# An antibody Fv against a PRC-barrel domain protein

The target was a PRC-barrel domain protein from Bacillaceae: MRTFSLLKGLPVYELKSGEKIGDIYDLNISSSGIVKGILIKNGDFFRKSYMIRIENITDFGLDGVMVQDKKVLEPINSPDYTLEHKQSLTGKMIMSNKGDKLGLLEDVYFLEEMGTIVGYELTDGFFSDITEGKRVVKTADPPAIGKDAIIVNVKTT

The starting binder was an antibody Fv: VH: QVQLVQSGAEVKKPGSSVKVSCKASGGTSIGYSIHWVRQAPGQGLEWMGGIFIFFEFPDYNQRFKGRVTITADESTSTAYMELSSLRSEDTAVYYCARSDKVFFSGTIFDYWGQGTLVTVSS VL: DIVMTQTPLSLSVTPGQPASISCRSSQSLQLLTGEIILHWYLQKPGQSPQLLIYFASKRASGVPDRFSGSGSGTDFTLKISRVEAEDVGVYYCMQSRQRPPTFGQGTKLEIK

Binder residues carry the prefix VH or VL, and target residues carry none. Numbering is sequential along each chain. All structures and binding effects were computational estimates that experiments would have to confirm.

In the starting model, the binder's CDR-H2 loop lay against a largely nonpolar target surface formed by Met1, Tyr109, Leu111, Val118 and Val136, bordered by Lys138. CDR-H3 reached Arg2, Leu6, Leu62 and Tyr109, while VL met Tyr13 and the loop bearing Leu62 and Asp63.

## VH contacts near Leu111, Leu62 and Tyr109

The first mutant combined VH p.Phe57Val with VH p.Ser105Gln. The phenylalanine had rested on Leu111, and the serine on Leu62. Predicted binding was stronger, and this became the running best. VH Val57 touched both Leu111 and Met1, while VH Gln105 lay against Gly61 and hydrogen-bonded to the Leu62 backbone. Glutamine's longer reach may have helped, although neither edit was tested alone.

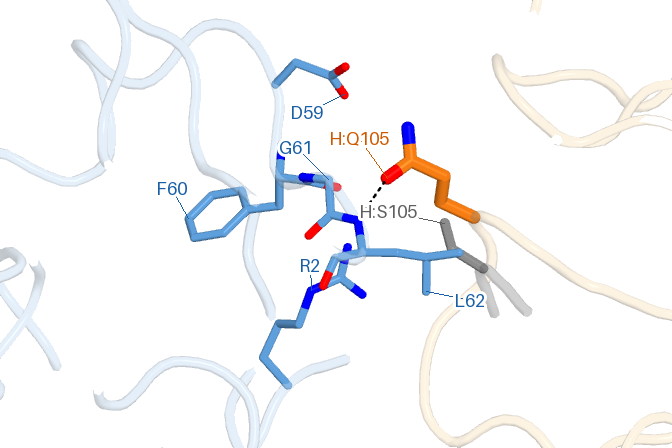
VH p.Ser105Gln is shown near Arg2, Gly61 and Leu62, with the old side chain gray, the new one orange and target residues blue. In every panel, a dashed line is a polar contact in that particular model; a bond that most other predictions lack is treated as absent in the text.

Next, VH p.Gly31Val changed a CDR-H1 residue that had no steady target contact. The edit was predicted to be beneficial and was carried forward. The valine settled against Tyr109 and VH Phe55 gained contact with Lys138, although VH Ile30 lost Val136 and VH Gln105 lost Gly61. Covering the tyrosine with a small nonpolar side chain probably supplied the gain.

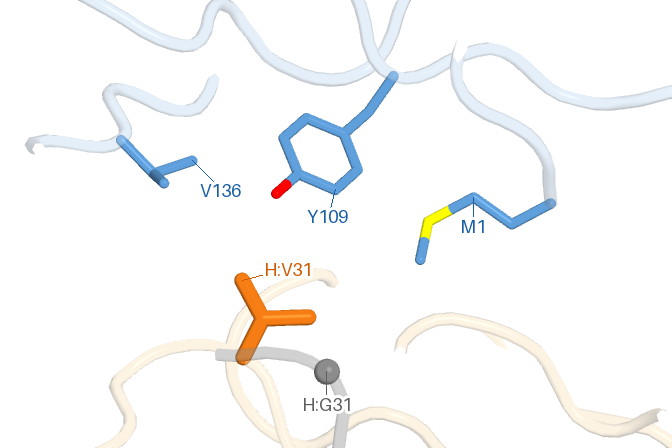
VH p.Gly31Val is shown with Met1, Tyr109 and Val136.

## CDR-H2 and CDR-L1

VH p.Phe55Arg was paired with VL p.Leu32Tyr. The phenylalanine had sat among Met1, Tyr109, Val118, Val136 and Lys138, while the leucine had touched Asp63 and hydrogen-bonded to it through the backbone. By the model, this mutant was far less likely to bind than the running best. It could not be placed reliably, so its contacts were unknown. Burying a charge in nonpolar surroundings was a plausible cause, but the tyrosine may have contributed.

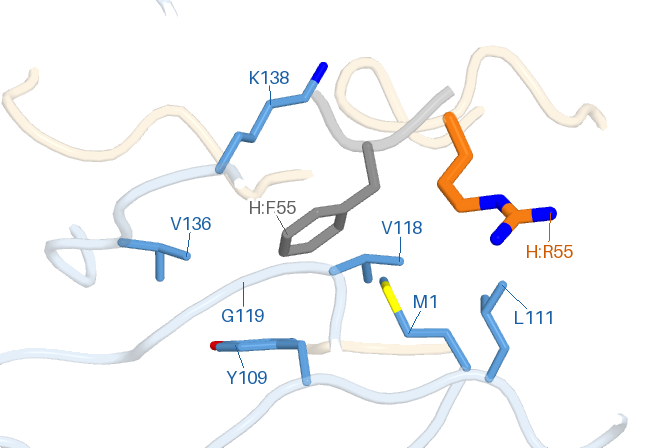
VH p.Phe55Arg is shown among Met1, Tyr109, Val118, Val136 and Lys138.

VH p.Phe55Arg appeared again with VL p.Leu31Arg, which replaced a leucine lying against Leu62 and Asp63. The pair was predicted to impair binding severely, and again no dependable complex emerged. Suspicion fell on the shared arginine at VH position 55, without clearing either VL edit.

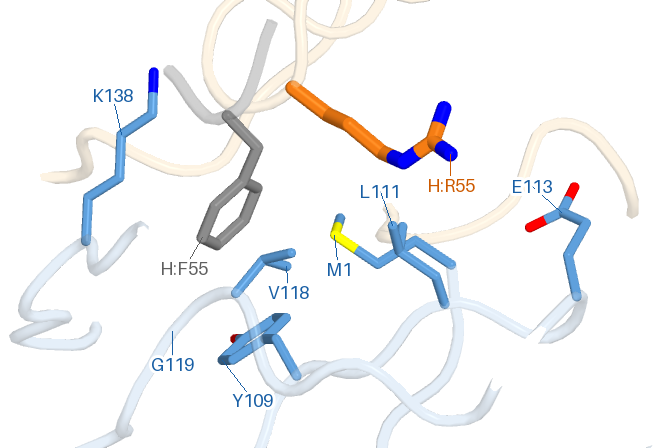
VH p.Phe55Arg is shown with Met1, Tyr109, Leu111, Glu113 and Val118.

Another mutant combined VH p.Phe55Val, at the same nonpolar patch, with VL p.Leu32Val beside Asp63. Predicted binding was weaker. VL Val32 preserved the leucine's contacts, but VH Val55 reached only Val118. VH Phe54 picked up Met1 and Val118, and VH Ile30 regained Val136. Valine was probably too small to replace the ring, even with these neighbours compensating.

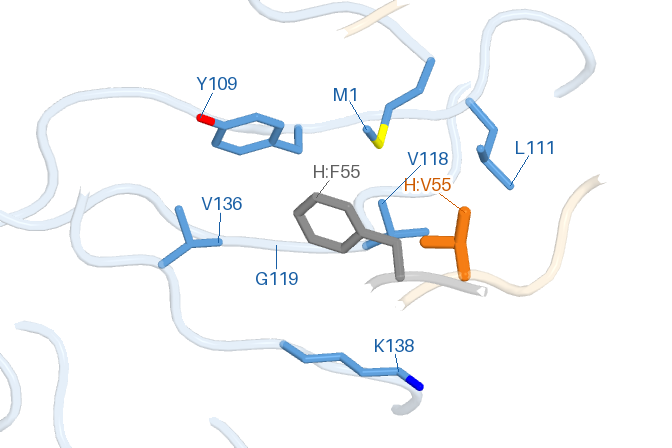
VH p.Phe55Val is shown with Met1, Tyr109, Val118 and Val136.

VH p.Phe54Pro came with VL p.Leu31Asn. VH Phe54 had lain against Val136 and Lys138, making a backbone hydrogen bond to the latter, and VL Leu31 had covered Leu62 and Asp63. The combination was predicted to be strongly deleterious, and its placement was uncertain. Proline lacks an amide hydrogen and restricts the backbone, so it may have disturbed that bond as well as removing the ring. Asparagine could also have cost nonpolar contact.

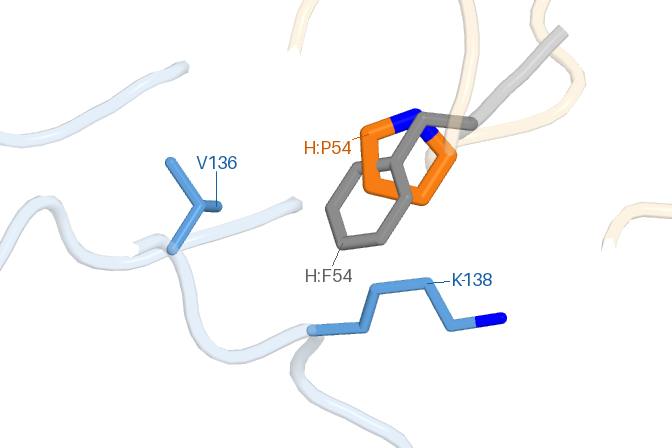
VH p.Phe54Pro is shown beside Val136 and Lys138.

## CDR-H3 and its neighbouring loops

VH p.Val102Trp and VL p.Arg97Tyr replaced a valine touching Leu6 and a CDR-L3 arginine salt-bridged to Asp63. Predicted binding was much weaker. The tryptophan spread over Met1, Arg2, Thr3, Leu6 and Tyr109, whereas the tyrosine found no lasting partner. VH Glu56 gained a salt bridge to Lys138, and VH Gln105 exchanged its hydrogen bond to Arg2 for one to the Leu62 backbone. Crowding by tryptophan or loss of the charge near Asp63 may have outweighed the added contacts.

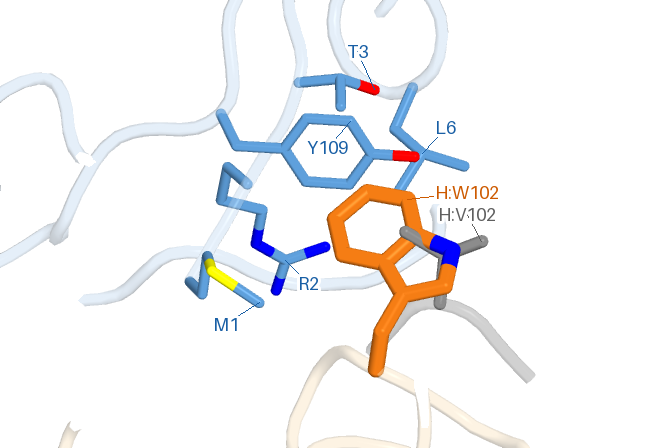
VH p.Val102Trp is shown with Met1, Arg2, Thr3, Leu6 and Tyr109.

VH p.Phe55Tyr and VH p.Phe103Trp enlarged two rings, the former in the patch around Val118 and the latter against Met1, Arg2 and Leu6. Together they were predicted to impair binding greatly. With no trustworthy arrangement to inspect, a buried hydroxyl and an oversized indole both remained possible explanations.

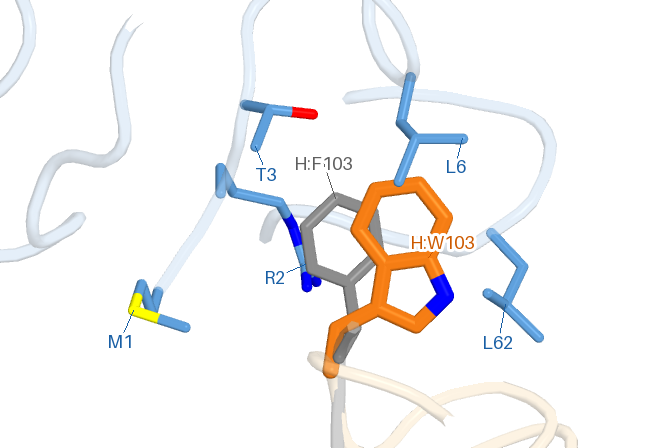
VH p.Phe103Trp is shown near Met1, Arg2, Leu6 and Leu62, with the mutant laid onto the earlier design's pose.

VH p.Phe103Thr replaced that same ring near Met1, alongside VL p.Ile37Trp, which changed a CDR-L1 residue touching Leu62. This mutant was more likely to bind, by the model, and became the running best. The threonine retained Leu6 and hydrogen-bonded to the Met1 backbone, while the tryptophan stayed against Leu62. A small polar side chain may have suited the target's exposed backbone, although the pairing left the credit unresolved.

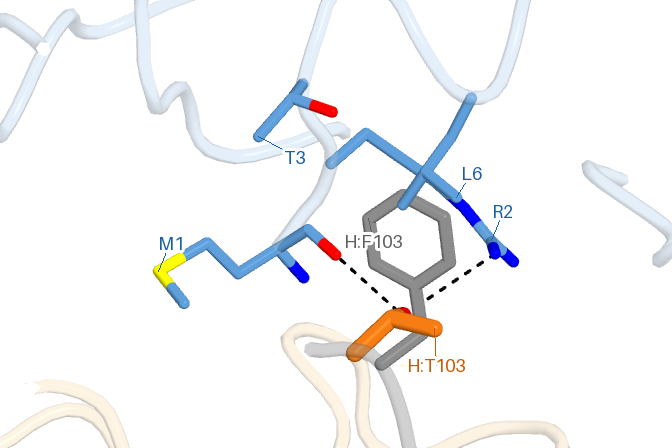
VH p.Phe103Thr is shown with Met1, Arg2, Thr3 and Leu6.

VH p.Phe54Gln was then combined with VH p.Val102Trp. The phenylalanine had contacted Val136 and Lys138, and the valine Leu6 and Tyr109. The pair was predicted to be highly deleterious, and the model settled on no reliable complex. Both mutants carrying VH Trp102 had thus fared badly, suggesting limited room, but losing the ring at VH position 54 could equally have explained this result.

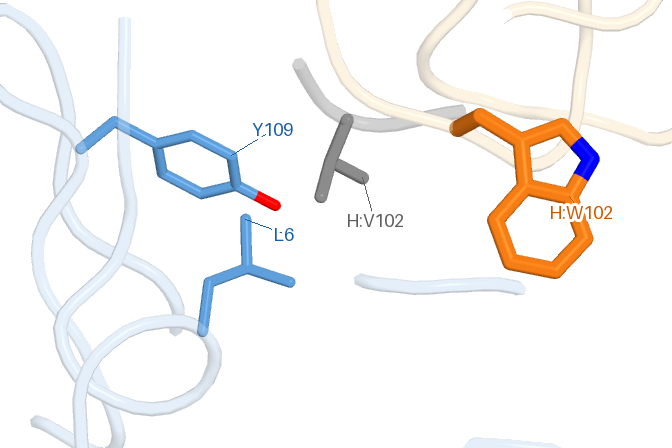
VH p.Val102Trp is shown beside Leu6 and Tyr109, with the mutant laid onto the earlier design's pose.

## Around Lys138 and the Leu62 loop

VH p.Phe54Tyr, alone, added a hydroxyl to the ring against Val136 and Lys138. It was predicted to be neutral, and the running best kept phenylalanine. Tyrosine preserved the existing contacts and added a hydrogen bond to the Val136 backbone. That bond perhaps only repaid the cost of stripping water from the groups involved.

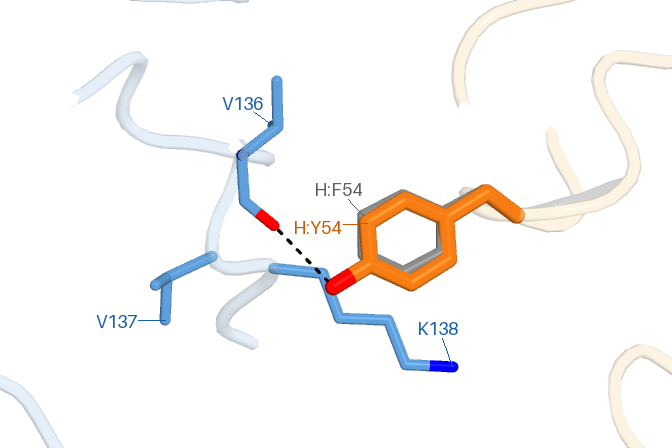
VH p.Phe54Tyr is shown with Val136, Val137 and Lys138.

VL p.Trp37Ile restored the original residue where tryptophan had touched Leu62, and VL p.Arg97Lys replaced the arginine paired with Asp63. The edits were predicted to improve binding, and both were kept. The isoleucine only grazed Leu62, and the lysine made scant contact with Leu62 and Asp63, so their own contacts did not explain the gain. A new hydrogen bond from VH Gln105 to the Phe60 backbone suggested an indirect effect.

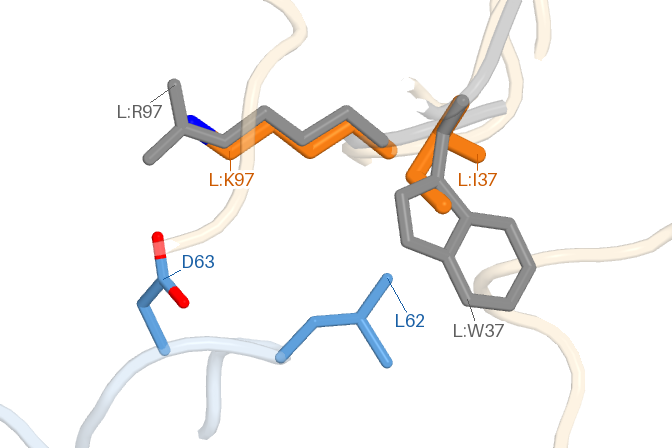
VL p.Arg97Lys and VL p.Trp37Ile are shown with Leu62 and Asp63.

VH p.Phe54Leu and VH p.Gln105Ser replaced the ring beside Val136 and Lys138 and a glutamine that had touched Leu62 and hydrogen-bonded to Arg2 and the Phe60 backbone. Predicted binding was weaker. The leucine kept only Val136, and the serine only Leu62. VH Thr103 lost Met1 and Leu6 while gaining Arg2, and VL Ile37 settled against Leu62. Lost hydrogen bonds at either site could have been responsible.

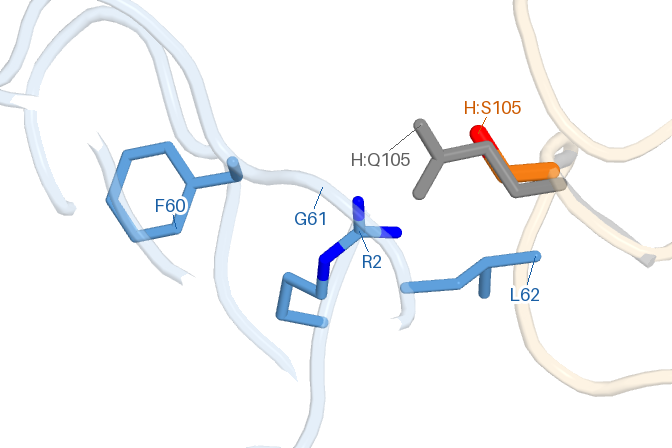
VH p.Gln105Ser is shown with Arg2, Phe60, Gly61 and Leu62.

VH p.Phe54Glu, alone, put an acid in place of the ring on Val136 and Lys138. By the model, the mutant was far less likely to bind. Glutamate hardly reached either residue, despite the lysine's opposite charge. This position apparently depended on a broad surface against the valine and the lysine's hydrocarbon stem.

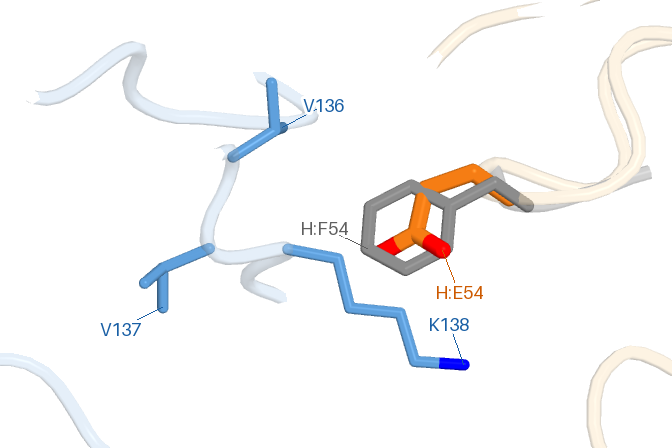
VH p.Phe54Glu is shown with Val136, Val137 and Lys138.

## The whole interface

The best design overall carried VH p.Gly31Val, p.Phe57Val, p.Phe103Thr and p.Ser105Gln, together with VL p.Arg97Lys. Its predicted binding was much stronger than that of the starting Fv, and its interface was modelled with confidence.

Its sequence was: VH: QVQLVQSGAEVKKPGSSVKVSCKASGGTSIVYSIHWVRQAPGQGLEWMGGIFIFFEVPDYNQRFKGRVTITADESTSTAYMELSSLRSEDTAVYYCARSDKVTFQGTIFDYWGQGTLVTVSS VL: DIVMTQTPLSLSVTPGQPASISCRSSQSLQLLTGEIILHWYLQKPGQSPQLLIYFASKRASGVPDRFSGSGSGTDFTLKISRVEAEDVGVYYCMQSKQRPPTFGQGTKLEIK

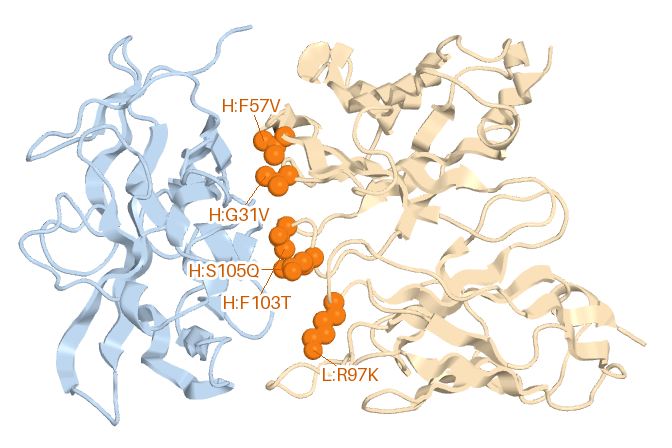
The whole final complex is shown with the target pale blue, the binder pale orange and side chains that differ from the start as orange spheres.

The predictions favored an aromatic pair in CDR-H2: VH Phe55 in the nonpolar patch around Tyr109 and Val118, and phenylalanine or tyrosine at VH position 54 against Val136 and Lys138. Around these, they favored compact nonpolar residues, most clearly VH Val31, alongside VH Val57 and VH Val102. VH Thr103 and VH Gln105 supplied hydrogen bonds to the target backbone. At the Leu62 loop, the preferred design kept VL Leu31, VL Leu32 and a positive residue at VL position 97.

The clearest thing to avoid, by the model, was glutamate at VH position 54. Mutants that otherwise removed that ring, replaced VH Phe55, or put tryptophan at VH position 102 or 103 were also disfavored, although those warnings rested on paired edits.